# Side-chain swaps in a nanobody against At4g08455

The target was the BTB/POZ domain-containing protein At4g08455 from Arabidopsis thaliana.

Target sequence: MRCISCREEYLPRNAGTCKECYVEAGETEEELKREIDDLKAKVAFLRLSSSLDHGTSSTSRSFTDVVLIASEDNAGSPPIPAHKSVLVSRSPVFKAMLENEMEESLSGTIKISDVSYDALRTFVYYLYTAEACLDEQMACDLLVMSEKYQVKHLKSYCERFLVTKLSPDNSLMTYAFAHQHNAKHVLDAALSQIVENMDKLTKREEYMELVEKDPRLIVEIYEAYLSKQVNTAAGGTSTSKTS

Starting nanobody, numbered sequentially along the chain: EVQLVESGGGLVQPGGSLRLSCAASGFTFSKYAMYWVRQAPGKGLEWVSEISSSGSYTKYPDSVKGRFTISRDNAKNTLYLQMNSLRPEDTAVYYCAAGSYRAKGFPTSEYFDYRGQGTLVTVSS

Structure prediction before any mutation:
């Protein structure tokens, strides 16, 4: 029997691994656990979240030097106080905006149209803590903001969340959204969901609307479907498409 | 930097014409359905026009159908609105917006991924 890890032959004791690789895997696991605990302690030391609140109190942000304002309704949305140093360190876009003496740097006000107060508040909280309370809509909103402000970590976070929320009911719209925003992990997962449910989804109004409004997406879906059918018809002999 | 910059607004007499432009940058313009929306003083946003990502599909509400024409030039990343036979009730700030494939509102999305700062159109004698 060959060990699946080191390929050395061994007497069967541990389902496809030799004794030496099994022990080494256990030691590696303990080393990784210690590293995770150490990283958690470092994160706790560095985190700026101790008094942050999702828009309920400005006193949690002492020594703030900039405010962010959501949408065109200046009278309806509270300003969100923040620190220029945090914004600049997390976003190349805010860095360019605030370091180049643009109007926002001089006035201390950043107006952001096209975003709700709740989305902006959650976005700012993420810049401080690397955490956000997500639902499907918030994940989409923050993914768009993460592209606009080039916050790669947040984009990945939103993508992982959206993948966990995929279902046949939302796969077409999620695919179209992921295609717009180059969200590859979500795109690939949504495409798989569509292909596996193709017979039902091609009859939905959403599908017909995509045919009319963005037929390139439909071509890509059918190309993926045809590729799967070829592999299935070959009886399990896989022929990879060359790129 | 995502930007949508509207231009071409101004003062015009009833029955006149204006052509609005919207210059887009910082995102893949050709992947987005585009919209014109407007906001009259003291009123909410009103949808004015929609154009598909390729430009092959357009849609208008009855209030502007036959008078307004939306178009786009994907090579120049520019959206246009030709407004003819203007009326005093067309007075508003006009915004261009990029459509969202988010969970709601397809094809009549009320949600936009991006929206510009607007250009004022005043129709008055």
């Amino acid at each position: 029997m060959r060990c699946i890890s080191c390929r050395e032959e061994y007497l069967p004791r541990n389902a496809g691994t030799c004794k030496e690789c099994y022990v080494e895997a256990g030691e590696t696991e303990e080393e990784l656990k210690r590293e995770i605990d150490d990283l958690k302690a470092k994160v706790a030391f560095l985190r700026l979240s101790s008094s942050l609140d999702h828009g309920t109190s400005s006193t949690s942000r002492s020594f703030t030097d900039v405010v962010l304002i959501a949408s065109e309704d200046n009278a309806g949305s509270p300003p969100i106080p923040a620190h220029k140093s945090v914004l600049v360190s997390r976003s190349p876009v805010f860095k360019a905006m605030l370091e180049n003496e643009m109007e926002e740097s001089l006035s201390g006000t950043i107006k952001i149209s096209d975003v709700s107060y709740d989305a902006l508040r959650t976005f700012v909280y993420y810049l401080y803590t690397a955490e956000a309370c997500l639902d499907e809509q918030m994940a989409c909103d923050l993914l768009v903001m993460s592209e606009k402000y080039q916050v790669k970590h947040l984009k990945s976070y939103c993508e992982r969340f959206l993948v966990t929320k995929l279902s046949p009911d939302n796969s077409l719209m999620t695919y179209a959204f992921a295609h717009q925003h180059n969200a590859k992990h979500v795109l690939d997962a949504a495409l798989s969901q569509i292909v596996e449910n193709m017979d039902k989804l091609t009859k939905r109004e959403e599908y017909m609307e995509l045919v009319e409004k963005d037929p390139r997406l439909i071509v890509e879906i059918y190309e993926a479907y045809l590729s799967k059918q070829v592999n299935t018809a070959a009886g399990g002999t896989s022929t990879s498409k060359t790129s | 930097e995502v930007q949508l910059v509207e231009s071409g607004g101004g003062l015009v007499q009833p029955g006149g014409s204006l052509r609005l432009s919207c210059a887009a940058s910082g995102f893949t313009f050709s992947k987005y359905a585009m919209y014109w929306v407007r906001q009259a003083p003291g009123k909410g946003l009103e949808w004015v026009s929609e154009i598909s990502s390729s430009g092959s599909y357009t849609k208008y509400p009855d209030s502007v159908k036959g008078r307004f024409t939306i178009s786009r030039d994907n090579a120049k990343n520019t959206l246009y609105l030709q407004m003819n036979s203007l009326r005093p009730e067309d007075t508003a700030v006009y915004y261009c917006a990029a459509g969202s494939y988010r969970a709601k509102g397809f094809p009549t999305s009320e949600y936009f991924d991006y929206r510009g700062q607007g250009t004022l159109v005043t129709v008055s004698s």

All structures and binding effects described here were computed, and none was measured.

## Candidate 1: R102K, A103V, K104R

Predicted binding after R102K, A103V and K104R in CDR3 was probably weaker than for the starting design, which remained the baseline. The binder's Arg102 had lain against target Cys140 and Phe177 and formed a salt bridge with Asp141, whereas lysine only grazed target Met173. Val103 gained contact with target Met173, Thr174 and Phe177, and Arg104 paired with target Glu206 and Glu209. These gains may not have repaid the loss of the Arg102 guanidinium group.

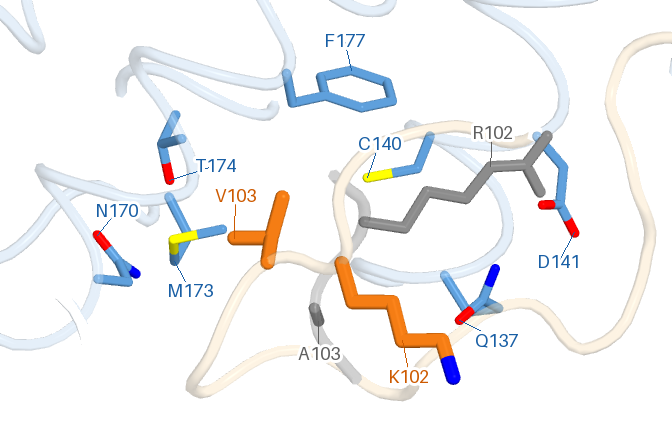
A103V and R102K near target Cys140, Asp141 and Phe177, with old side chains gray, new ones orange and target residues blue. The close-ups each come from a single predicted structure, whose polar contacts are dashed; the text follows the consensus of the predictions, so the two can differ.

## Candidate 2: K104R

Modelled binding strength for K104R alone seemed far lower than for the baseline. The binder's Lys104 had held no steady contact, yet with arginine the nanobody could not be placed reliably. The contacts did not explain why so conservative a swap cost so much.

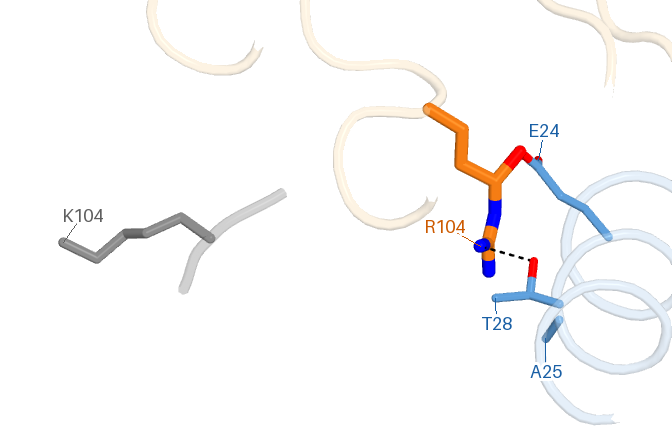
K104R, with the old binder laid onto the new pose, near target Glu24, Ala25 and Thr28.

## Candidate 3: S53Y, Y101N, A103T

Together, S53Y in CDR2 and Y101N and A103T in CDR3 severely compromised predicted affinity, leaving no dependable binding mode. The binder's Tyr101 had nestled among target Ala176, Phe177, Gln180 and Leu210 and hydrogen-bonded to Asp214, while its Ser53 and Ala103 had made little or no contact. Small, polar asparagine would fill the ring's space poorly, making Y101N a plausible but unproven culprit.

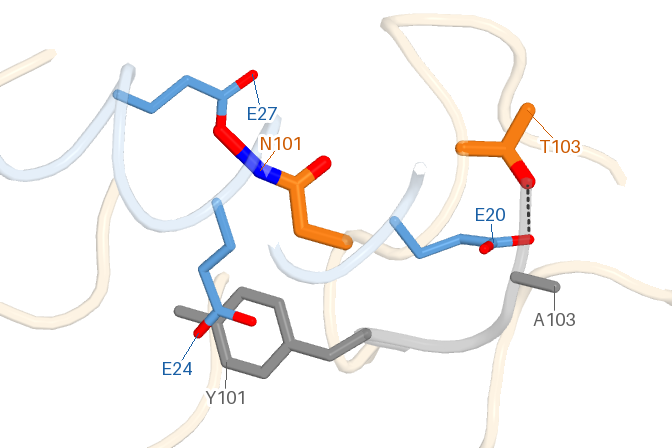
Y101N and A103T, with the old binder superposed on the new pose, near target Glu20, Glu24 and Glu27.

## Candidate 4: S53Q

Binding after S53Q was predicted to be much weaker. The binder's Ser53 had only brushed target Lys213 and Asp214, and no convincing complex emerged with the longer glutamine, so the cause stayed unclear.

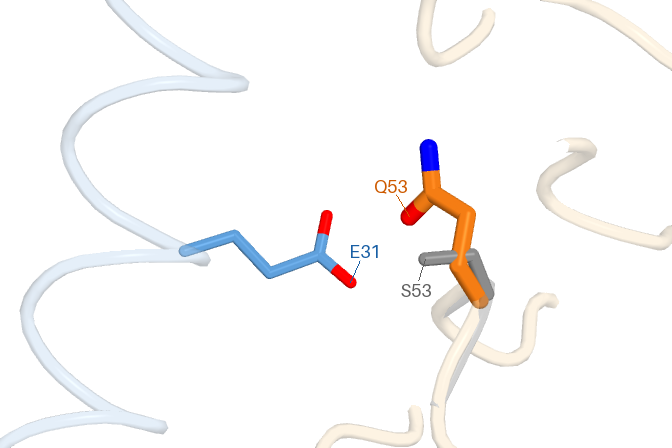
S53Q beside target Glu31, with the old binder overlaid on the new pose.

## Candidate 5: A103V, K104P, F106W

Computed binding strength for the A103V, K104P and F106W variant was probably lower than for the baseline. The binder's Phe106 had rested on target Met173, Glu209, Leu210 and Lys213, but the bulkier tryptophan sat against Glu136, Cys140 and Leu162. Val103 and Pro104 both reached target Met173. Meanwhile, binder Arg102 lost target Cys140 and Asp141, and binder Tyr101 lost target Leu210, suggesting that CDR3 had bought new contacts at the expense of more useful ones.

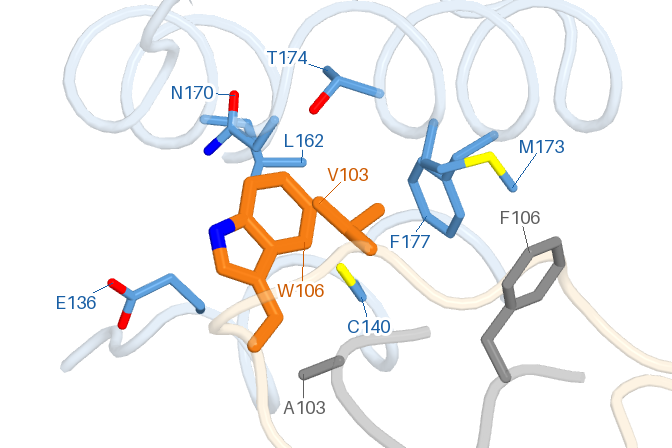
F106W and A103V near target Glu136, Leu162, Met173 and Phe177, with the old binder laid onto the new pose.

## Candidate 6: S53Q, S54D, A103P

The S53Q, S54D and A103P swaps boosted predicted affinity, and this candidate became the baseline. In CDR2, Gln53 now leaned on target Asp214, and Asp54 skimmed target Pro215. In CDR3, Pro103 met target Cys140, where alanine had found no lasting partner. Proline may have stiffened the loop in a useful shape, although its effect was not isolated. S53Q had fared badly alone, so its effect apparently depended on the accompanying swaps.

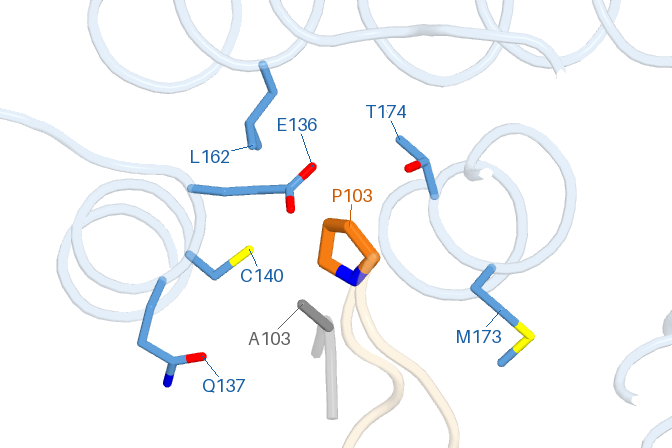
A103P among target Gln137, Cys140, Met173 and Thr174.

## Candidate 7: K104F, G105P, F106K

Expected binding after K104F, G105P and F106K was about the same, and the baseline stood. Where binder Lys104 had just reached target Glu136, phenylalanine lay against Glu136, Leu162 and Lys165, with a backbone hydrogen bond to Gln137. Neither Pro105 nor Lys106 held on to the target, however, so the contacts of Phe106 around target Met173 and Leu210 disappeared. Gaining one aromatic contact patch may have offset losing another.

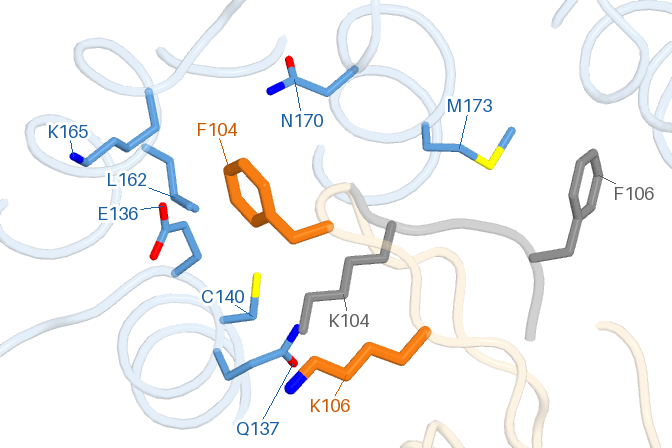
K104F and F106K near target Glu136, Leu162, Lys165 and Met173.

## Candidate 8: Y32N, S56L

Predicted binding strength for the Y32N and S56L variant fell far below the baseline, with no trustworthy placement on the target. Tyr32 in CDR1 had covered target Gln180 and His181, while Ser56 in CDR2 had scarcely met target Glu212. Losing the broad ring seemed the likelier cause, but leucine beside an acidic residue could also have contributed.

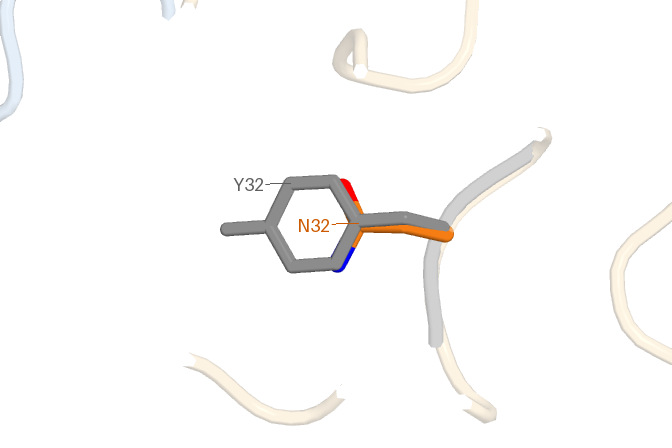
Y32N, with the old binder superposed on the new pose and no target residue close enough to draw.

## Candidate 9: K104F, S109K

The CDR3 swaps K104F and S109K raised modelled affinity and were carried forward. Phe104 turned a glancing contact into packing against target Glu136, Leu162, Lys165 and Asn170, where leucine and the aliphatic stems of charged residues could accommodate a ring. Binder Pro103 gained target Met173, Thr174 and Phe177, while binder Phe106 left target Met173, Glu206 and Glu209. Position 109 had no stable contact before or after, so Phe104 offered the more direct explanation, though the Lys109 charge might have mattered too.

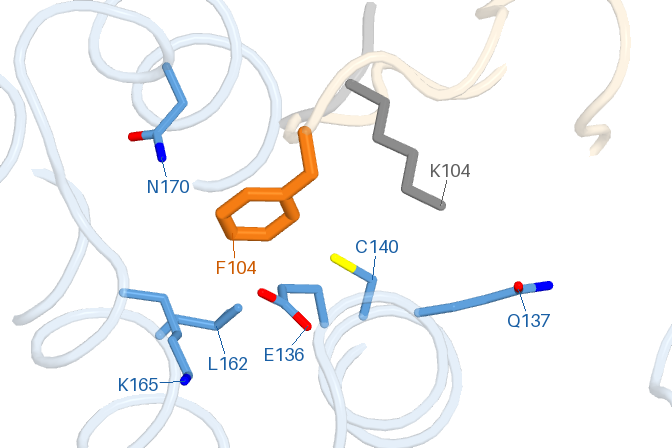
K104F beside target Glu136, Leu162, Lys165 and Asn170.

## Candidate 10: Q53R, Y101M, Y114K

Computed binding after Q53R, Y101M and Y114K was far weaker, and the nanobody's position became uncertain. The binder's Gln53 and Tyr101 had both hydrogen-bonded to target Asp214, whereas its Tyr114 had been peripheral. Methionine is hydrophobic but has neither ring nor hydroxyl. As in candidate 3, the result hinted at a need for Tyr101 without separating it from the other swaps.

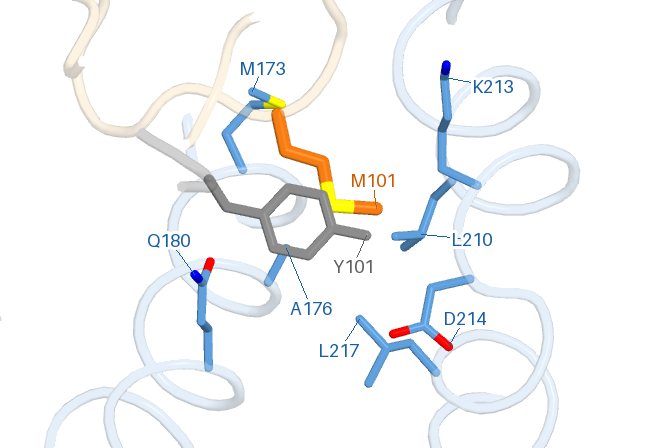
Y101M among target Met173, Ala176, Gln180, Leu210 and Asp214.

## Candidate 11: F27Y, G105P, F106K, P107G, E110Q

With F27Y in CDR1 and G105P, F106K, P107G and E110Q in CDR3, predicted binding strength was higher than for the baseline, which this candidate replaced. Binder Phe106 had by then been resting on target Glu136 and Gln137. Lysine kept the Gln137 contact, and Pro105 lightly touched the same residue. Binder Phe104 gained a backbone hydrogen bond to target Gln137 while losing Leu162. Binder positions 27, 107 and 110 still had no regular partner. Relocating proline and glycine may have reshaped the loop favorably, but no single swap could be credited.

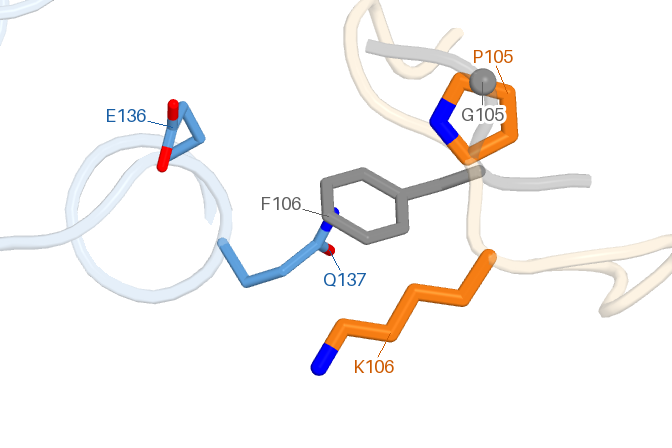
F106K and G105P next to target Glu136 and Gln137.

## Candidate 12: S52E

The S52E swap in CDR2 sharply compromised expected affinity. Like serine, glutamate lay against target Lys213, but it formed no salt bridge. Binder Gln53 lost its packing on target Asp214, and binder Lys31 lost packing on target His179 and a backbone hydrogen bond to Gln180. New hydrogen bonds from binder Tyr35 and Tyr57 evidently did not compensate. A longer, acidic side chain near target Glu212 and Asp214 may have pushed the interface out of register.

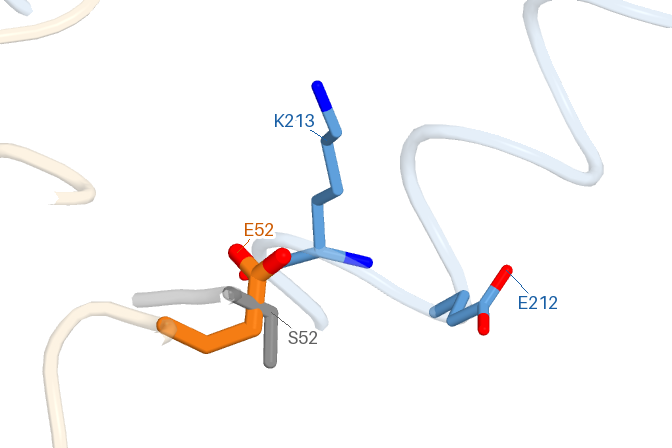
S52E beside target Glu212 and Lys213.

## Candidate 13: Y27F, T28Y, K106S

Modelled binding after Y27F, T28Y and K106S was much weaker, with no well-defined complex. Of the replaced binder residues, only Lys106 had consistently touched the target, at Gln137. Shortening it or adding bulk to CDR1 might have hurt, but the contacts did not account for so large a drop.

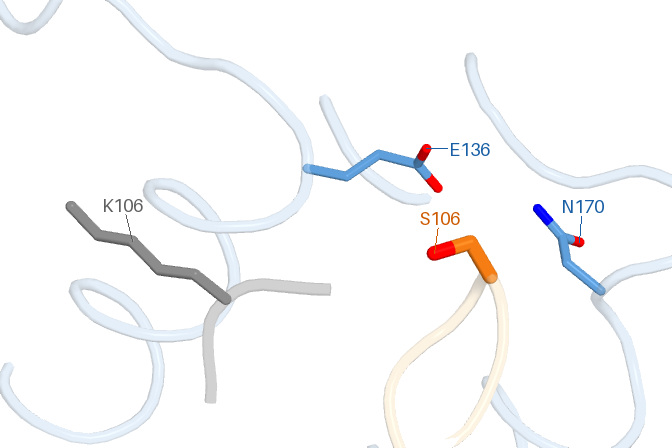
K106S near target Glu136 and Asn170, with the old binder overlaid on the new pose.

## Candidate 14: Y57W, F104Q

Predicted binding strength for the Y57W and F104Q variant seemed level with the baseline, and neither swap was kept. In CDR2, Trp57 preserved tyrosine's packing on target Glu212 and Lys213 and added a hydrogen bond to Glu212. Binder Gln104 gave up the phenylalanine contacts and merely grazed target Gln137. Either the effects cancelled, or the ring at 104 mattered less than its contacts suggested.

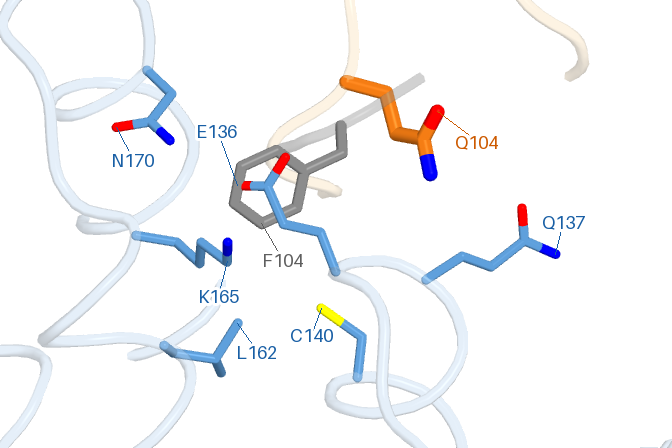
F104Q near target Glu136, Gln137, Lys165 and Asn170.

## The final design and what the target wants

Candidate 11 was the best overall, carrying F27Y, S53Q, S54D, A103P, K104F, G105P, F106K, P107G, S109K and E110Q. It was predicted to bind far better than the start, with moderate confidence in its interface.

Final sequence: EVQLVESGGGLVQPGGSLRLSCAASGYTFSKYAMYWVRQAPGKGLEWVSEISQDGSYTKYPDSVKGRFTISRDNAKNTLYLQMNSLRPEDTAVYYCAAGSYRPFPKGTKQYFDYRGQGTLVTVSS

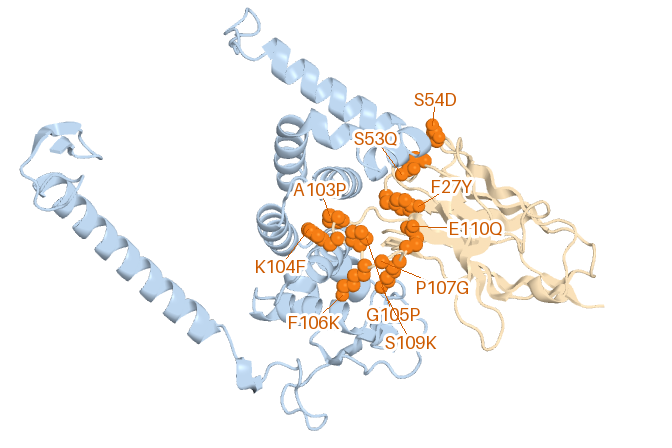
The whole final complex, with the target pale blue, the binder pale orange and side chains that differ from the start as orange spheres.

The predictions favored a CDR3 built around tyrosine at 101, between target Phe177, Leu210 and Asp214, and arginine at 102, paired with target Asp141. The improved designs added proline at 103 against target Cys140, then phenylalanine at 104 against target Glu136 and Lys165, although glutamine was tolerated there alongside Y57W. Lysine could serve at 106, beside target Gln137.

Around that core, the favored binder kept Lys31 and Tyr32 hydrogen-bonded along target His179 to Asn182, with its Asp113 also bonding to target His181. It met target Lys213 with acidic Glu50, small Ser52 and an aromatic residue at 57, and target Asp214 with polar Gln53.

The predictions argued against glutamate at 52, against K104R or S53Q alone in the starting design, and against combinations that removed binder Tyr32 or Tyr101. Less firmly, they also disfavored changes that broke the salt bridge between binder Arg102 and target Asp141.